# Minibinder design against a Wellingtonvirus virion structural protein

Target sequence: MATKTPQEQLVELFNAANPSLPTPLTVADVDFAAVVAAAEEDAKNTKLTITAKGSSTNFAGSKELTYNRLAYAKGDMPVEDSMTNWDTDEEVLAHFNTMLQQDHADDALALSDITITSNANAEDATKTDVTVAINAGHAKFLPGEAVVWTISKAKTDLSGTNGELNGFN

Starting binder sequence: QLYKGARVVEEFRIYRGGEKYLGRIVELDEDDKLYEVSLFLKSLNDPPLETMEIYAESPKEAMRKFIAAIQ

The two are predicted to dock like this:
């Protein structure tokens, strides 16, 4: 399925809030400033200023948008798999985006949006914790730890194996 | 400041900004919940790129605070 950038989604929200505009805003009309976390007492948790580009035919000036970014925190998840499927940045990102798109079908994060850490599990050093945290600058999702995958090696249960062996010679 | 009895409680790998790093967490003071978190480019035997003293309830929280601070 086609994904949308957070900026594309913000423009859709802007146009939905301003249906009477003679021409709808497009992503190409504006520069997006860095997100700013709003004060705790504010009604919305995020501020982001859009500024019309000089090249915009139909728009000028700036506007501070206020909206809520979404928390995305799945917690700790055990995974029975080979660590070789979890030991590159691209593999971990792909796993993250597969999980994310089950909850938010339009979204995909880039490597620049996340911080990946890997460490031995504190309770069982044969397992590895792979953690994905969302970085502070993402326009749709709040920063923070999104998931900890605890990876353990798959084992074959001997009870399901063939124990009838050919004889020695 | 010198902390007697400091112990390494965690080592971790981190990917950020197109680079891979090593991290180390040292418990400096168990009673005051004080940790030293250091970032290294290739080896824990090299001088760290960055070091912070962090008050936290656990090594995992110290790691989270460290990662947030270097963003």
């Amino acid at each position: 399925m086609a994904t949308k950038t957070p900026q594309e989604q913000l423009v859709e929200l802007f146009n939905a809030a301003n249906p009477s505009l003679p021409t709808p805003l497009t992503v190409a009309d504006v520069d997006f400033a860095a997100v700013v976390a709003a004060a705790e007492e504010d009604a919305k948790n995020t501020k982001l200023t859009i500024t019309a580009k000089g090249s915009s035919t139909n728009f000028a000036g700036s506007k501070e948008l206020t909206y809520n970014r979404l928390a995305y925190a799945k917690g700790d998840m055990p995974v029975e798999d080979s660590m070789t499927n979890w030991d590159t940045d691209e593999e971990v990102l792909a796993h993250f985006n597969t999980m994310l798109q089950q909850d938010h079908a339009d979204d995909a994060l880039a490597l620049s949006d996340i911080t990946i850490t890997s460490n031995a599990n504190a309770e069982d050093a044969t397992k590895t914790d792979v953690t994905v945290a969302i970085n502070a600058g993402h326009a749709k999702f709040l920063p923070g730890e999104a998931v900890v995958w605890t990876i353990s090696k798959a084992k074959t249960d001997l009870s399901g194996t063939n124990g009838e062996l050919n004889g020695f010679n | 400041q010198l902390y007697k009895g400091a112990r390494v409680v965690e080592e971790f790998r981190i990917y950020r900004g197109g680079e891979k790093y090593l991290g180390r967490i040292v418990e400096l003071d168990e009673d005051d919940k004080l940790y030293e978190v250091s970032l290294f480019l290739k080896s824990l035997n090299d001088p760290p790129l960055e070091t912070m003293e962090i008050y936290a309830e656990s090594p995992k929280e110290a790691m989270r605070k460290f990662i947030a601070a270097i963003q």

All structures and binding effects below are computed, so they are plausible estimates rather than measurements.

## 1. I14A and M63Y

The first candidate mutates I14 in the binder's first strand and M63 in its helix. Neither has known contacts, since the starting design has no reliable pose on the target. The predicted effect on binding is unfavorable. The candidate also lacks a reliable pose, so contacts cannot explain the drop, and neither mutation is kept.

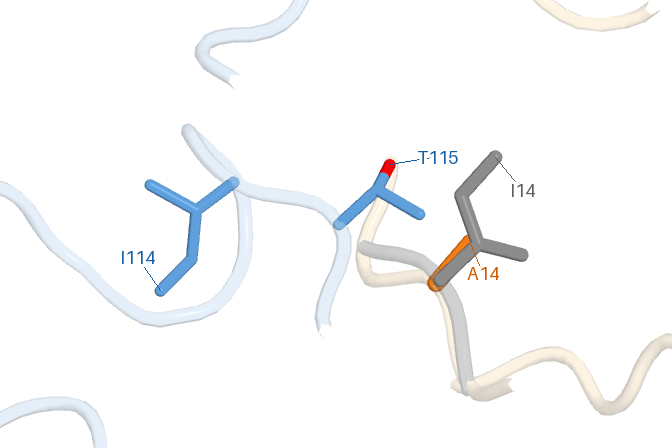
I14A near target I114 and T115, with the old binder overlaid on the new pose, the old side chain gray, the new one orange and target residues blue. Only one of the repeated predictions is pictured each time, with dashes for its possible hydrogen bonds; the text counts only contacts that most of the models share.

## 2. Y15R and L44F

Binder Y15 is in the first strand and L44 in a loop, again without known contacts. With these mutations, recognition of the target is expected to improve, and both are kept.

A defined pose appears. R15 pairs backbone to backbone with target I116, rests against I116 and D89, forms a salt bridge with D89 and hydrogen-bonds to the D87 backbone. F44 makes no stable contact. A positive charge reaching this acidic patch is the likelier cause, though the mutations are not separated here.

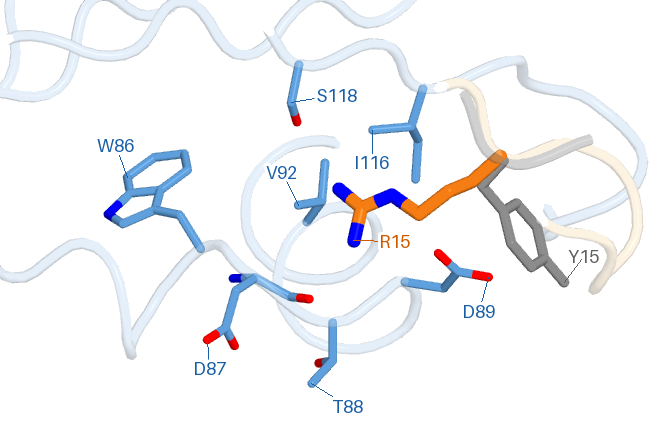
Y15R among target residues including D87, D89 and I116.

## 3. K60R

K60, in the binder's helix, forms a salt bridge with target D76. The predicted binding outlook for K60R is positive, and the mutation is carried forward. R60 keeps that bridge and adds one to target E145, probably because its broad guanidinium group can span both carboxylates.

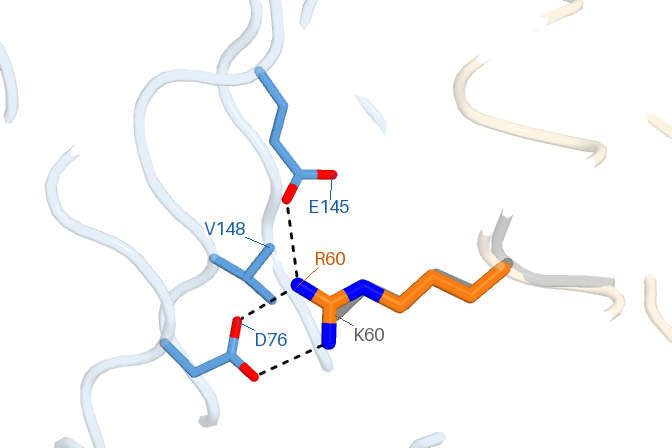
K60R with target D76, E145 and V148.

## 4. R16K

R16, in the binder's first strand, lies against target T115. The R16K form is predicted to perform on a par with the best design so far and is not adopted. K16 trades that contact for a hydrogen bond to target N135. Either long, basic side chain seems to suit the site.

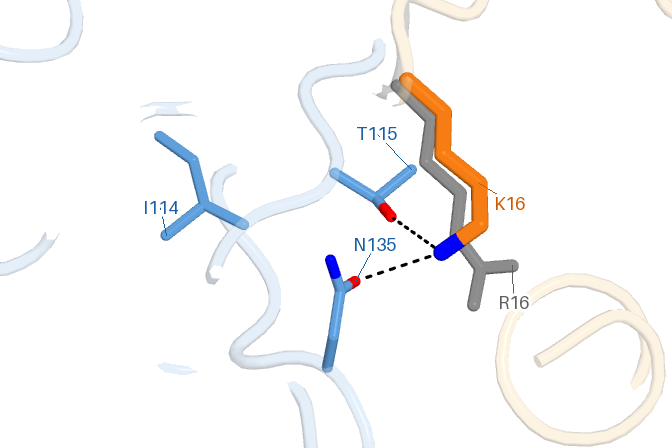
R16K with target I114, T115 and N135.

## 5. R13I

Binder R13 shares a backbone hydrogen bond with target S118. Incorporating R13I is expected to leave affinity about the same, so R13 stays. I13 makes the same bond, which suggests that strand pairing matters more here than the side chain.

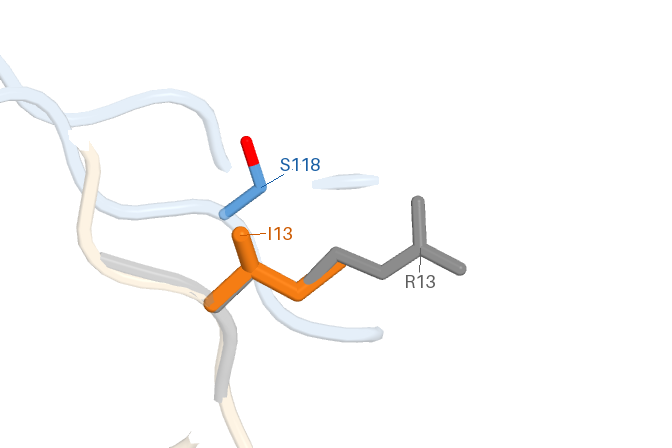
R13I opposite target S118.

## 6. F12L

F12, in the same binder strand, rests on target T117. The computed verdict on F12L is strongly unfavorable, and it is dropped. L12 still touches T117, but binder I14 loses target T115 and binder I67 loses T117. The aromatic ring may support the surrounding packing in a way the smaller leucine cannot.

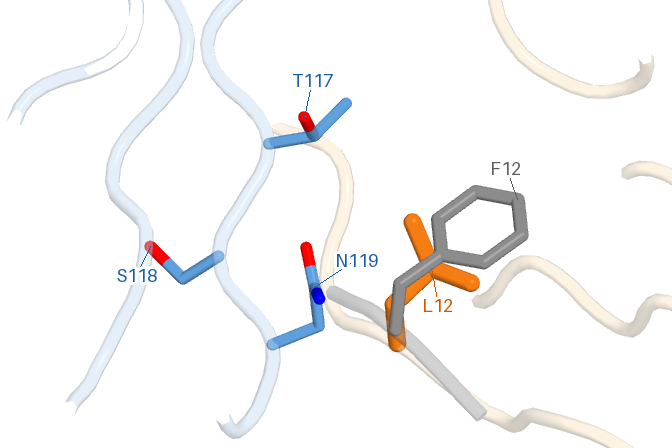
F12L with target T117, S118 and N119.

## 7. R16Y

This candidate puts an aromatic ring in place of binder R16, which contacts target T115. With R16Y, recognition is predicted to deteriorate, so R16 remains. Y16 still meets T115, but binder I67 comes away from target T117. The loss of charge or the stiffer bulk could be responsible.

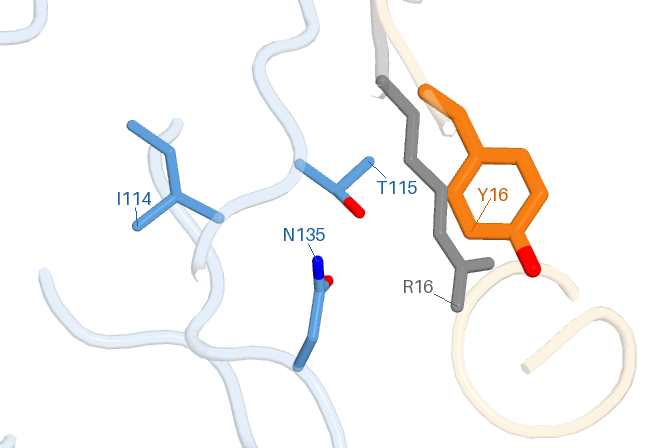
R16Y with target I114, T115 and N135.

## 8. R16A

Here binder R16, lying against target T115, is cut back to alanine. The modelled binding outlook is negative, and R16A is set aside. A16 retains the T115 contact, so contacts alone do not explain the drop. Taken with the lysine and tyrosine results, it suggests a preference for a long, positive side chain.

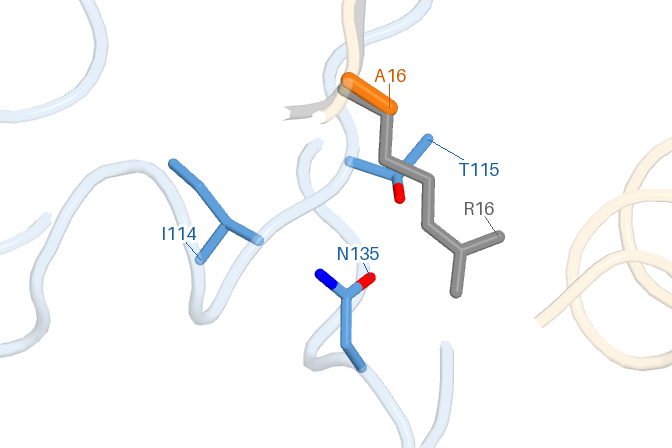
R16A with target I114, T115 and N135.

## 9. R15L

Binder R15 engages target D89, the D87 backbone and the I116 backbone. The R15L form is predicted to do worse than the best design so far, which keeps R15. L15 preserves the strand pairing and nestles against D89 and I116, but the salt bridge and the bond to D87 are gone. Hydrophobic contact apparently cannot replace them.

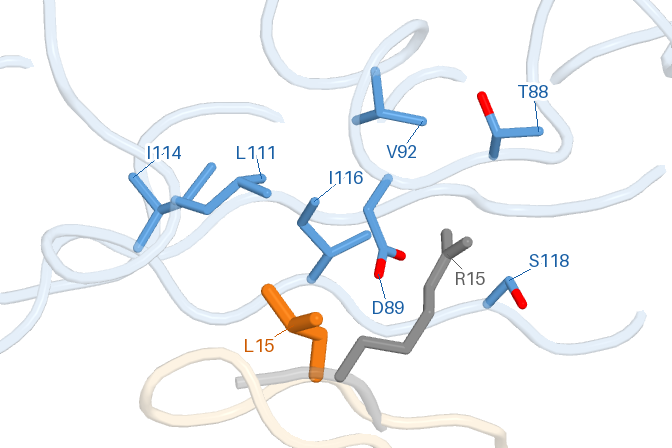
R15L among target residues including D89, V92, I114 and I116.

## 10. R13E

This mutation reverses the charge of binder R13, whose backbone pairs with target S118. R13E is expected to make little difference to affinity and is not kept. The backbone bond survives, although binder I14 loses contact with target T115. Charge seems unimportant at position 13.

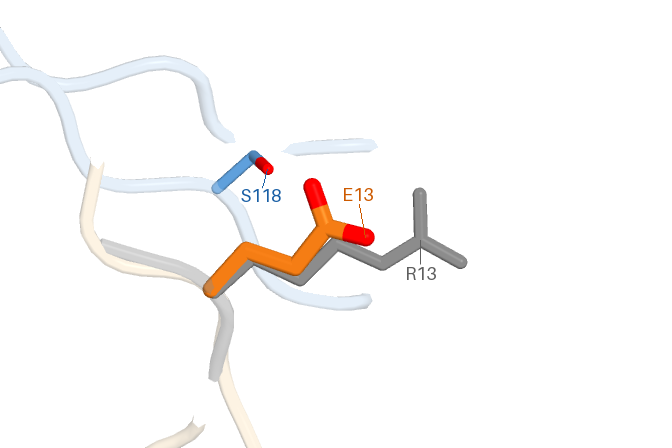
R13E opposite target S118.

## 11. R16P

Proline replaces binder R16, the strand residue against target T115. The predicted effect on binding is severely unfavorable, and R16P is discarded. No reliable pose remains. Proline lacks a backbone NH and restricts backbone shape, so it probably distorts the strand right beside R15.

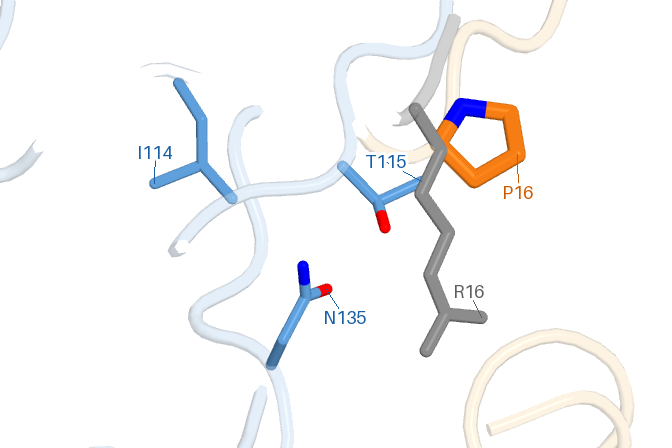
R16P near target I114, T115 and N135.

## 12. M63R

M63, in the binder's helix, only grazes target T117 and N119. Should M63R be made, the model expects recognition to improve, and the mutation is kept. R63 brushes the same residues plus target T131, while binder E10 loses its hydrogen bond to N119. These faint contacts hardly explain the gain, though arginine may suit the polar surface better.

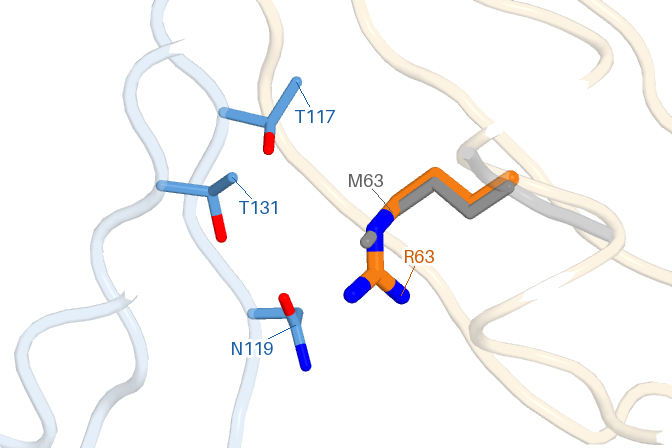
M63R with target T117, N119 and T131.

## 13. R13K and R63G

Binder R13 pairs with the target S118 backbone, and R63 lightly touches target T117, N119 and T131. The predicted outlook for the pair is strongly negative, and neither is kept.

K13 holds the backbone bond, but G63 has no stable contact. Binder E10 and I14 also lose their packing on target N119 and T115, respectively. Given the tolerance at position 13, suspicion falls on glycine, which removes a side chain and tends to weaken helices, but it is not tested alone.

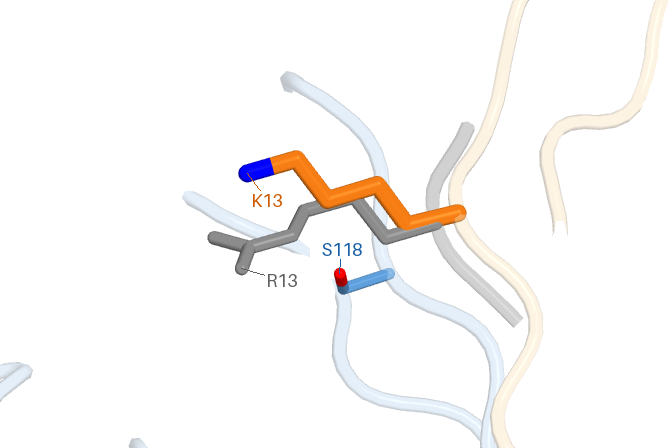
R13K opposite target S118.

## 14. E11L

E11, in the binder's first strand, makes only glancing contact with target N119. The E11L form is computed to be level with the best design so far, so E11 stays. L11 is just as peripheral, which probably explains why its chemistry matters little.

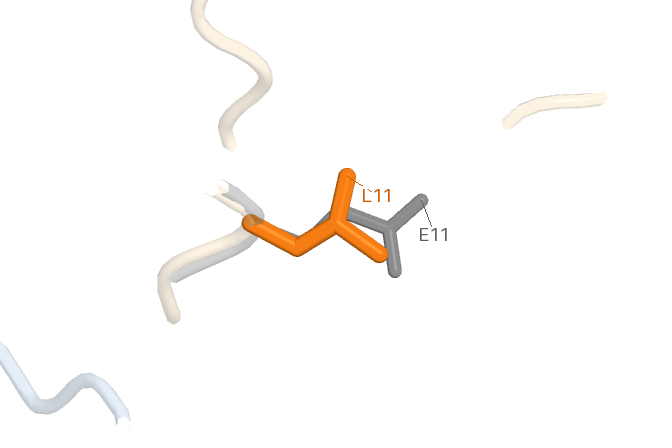
E11L, with no target residue close enough to be drawn.

## 15. R13I and A68L

Binder R13 bonds to the target S118 backbone, while A68 in the helix has no lasting target contact. Incorporating both mutations is predicted to boost affinity, and both are carried forward.

I13 keeps the backbone bond and L68 reaches target P143, although binder R64 loses a salt bridge with target E145. Since R13I alone was neutral in an earlier design, the gain probably comes from leucine's hydrophobic contact with the proline ring.

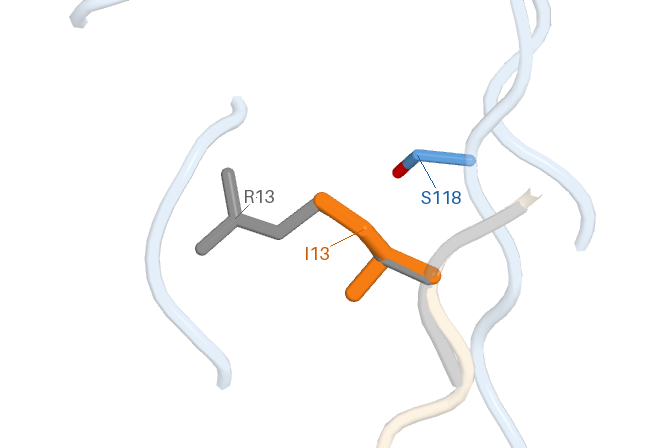
R13I, as part of this pair, opposite target S118.

## 16. E10H and R63L

Binder E10 lies against target N119, and R63 skims T117 and N119. The computed call on binding is strongly unfavorable, so both mutations are dropped.

H10 still meets N119, while L63 only brushes T117. Binder R64 regains its bridge to target E145, but binder I14 and I67 both leave T117. Losing this central packing may outweigh the bridge, and either mutation could be the cause.

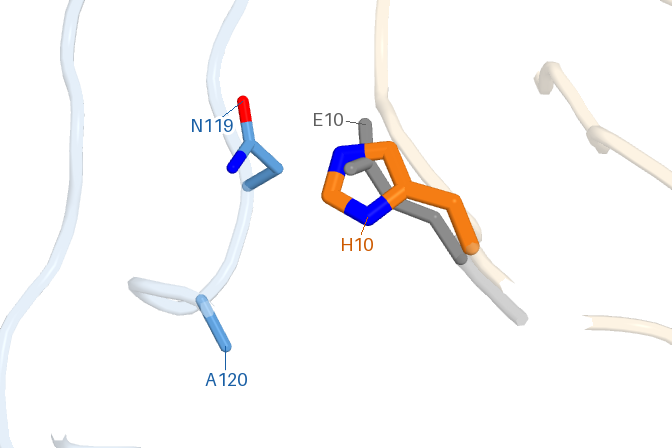
E10H with target N119 and A120.

## 17. R60E and Q71N

Binder R60 bridges target D76 and E145. The terminal Q71 sits against target N135 and A136, hydrogen-bonding to N135 and the A136 backbone. With these mutations, recognition is expected to deteriorate sharply, and neither is adopted.

E60 loses the salt bridges and merely grazes target A122. The shorter N71 keeps the packing but not the hydrogen bonds. Charge repulsion and reduced reach are both plausible causes, and their shares are unknown.

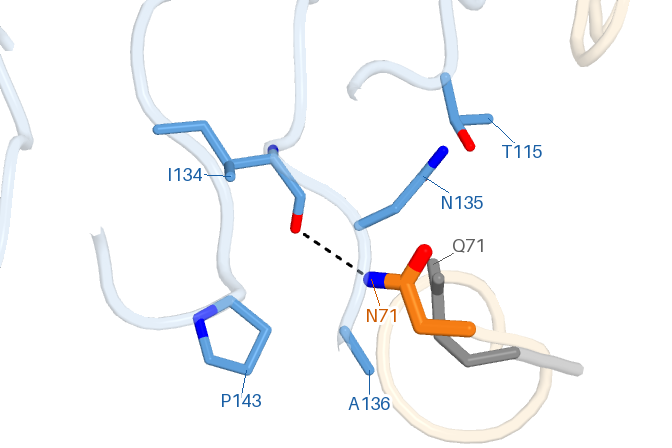
Q71N with target residues including N135, A136 and P143.

## 18. I14M and R16K

In the binder's first strand, I14 rests on target T117 and R16 on T115. The predicted binding outlook is positive, and both mutations are kept.

M14 covers T115 as well as T117, and K16 contacts T115. R16K alone was neutral in an earlier design, so the longer, flexible methionine is the likelier source of the gain.

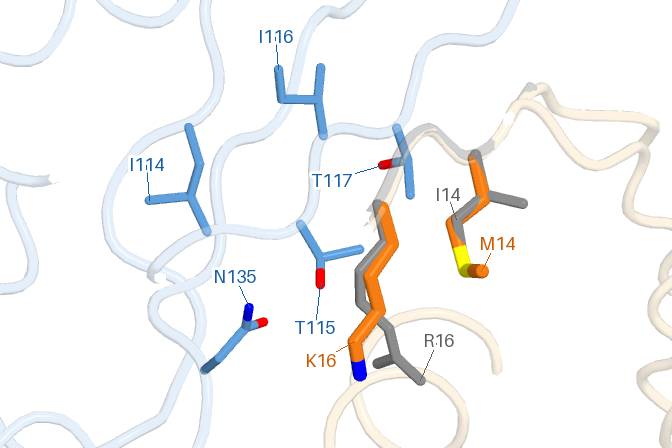
I14M and R16K with target I114 through T117 and N135.

## Final design and target preferences

Candidate 18 is the best overall. It has a confidently modelled interface and is predicted to bind far better than the start. It carries R13I, I14M, Y15R, R16K, L44F, K60R, M63R and A68L.

Final binder sequence: QLYKGARVVEEFIMRKGGEKYLGRIVELDEDDKLYEVSLFLKSFNDPPLETMEIYAESPREARRKFILAIQ

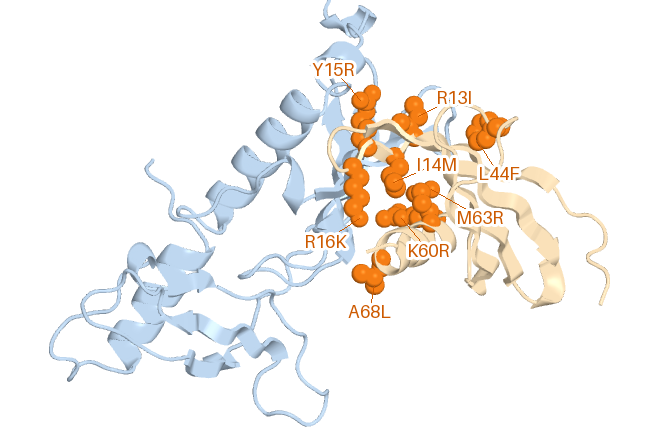
The final complex, with the target pale blue, the binder pale orange and side chains that differ from the start as orange spheres.

The predictions favor a binder strand that pairs with target I116 and S118 through the backbones of positions 15 and 13. Binder F12, M14 and I67 cover the target's T115 and T117 surface, with an aromatic ring preferred over leucine at 12. Position 16 does best with arginine or lysine, while 11 and 13 tolerate very different side chains.

Arginine is favored at binder position 15 for target D87 and D89, at 60 for target D76 and E145, and, for less clear reasons, at 63. Binder L68 against target P143, Q71 at target N135 and A136, E10 at target N119 and R64 at target E145 complete the interface.

The predictions argue against proline at 16 above all, and against leucine at 12 or 15 and alanine or tyrosine at 16. An acid at 60, a shorter side chain at 71, histidine at 10, and glycine or leucine at 63 also look risky, though each appears only alongside another mutation.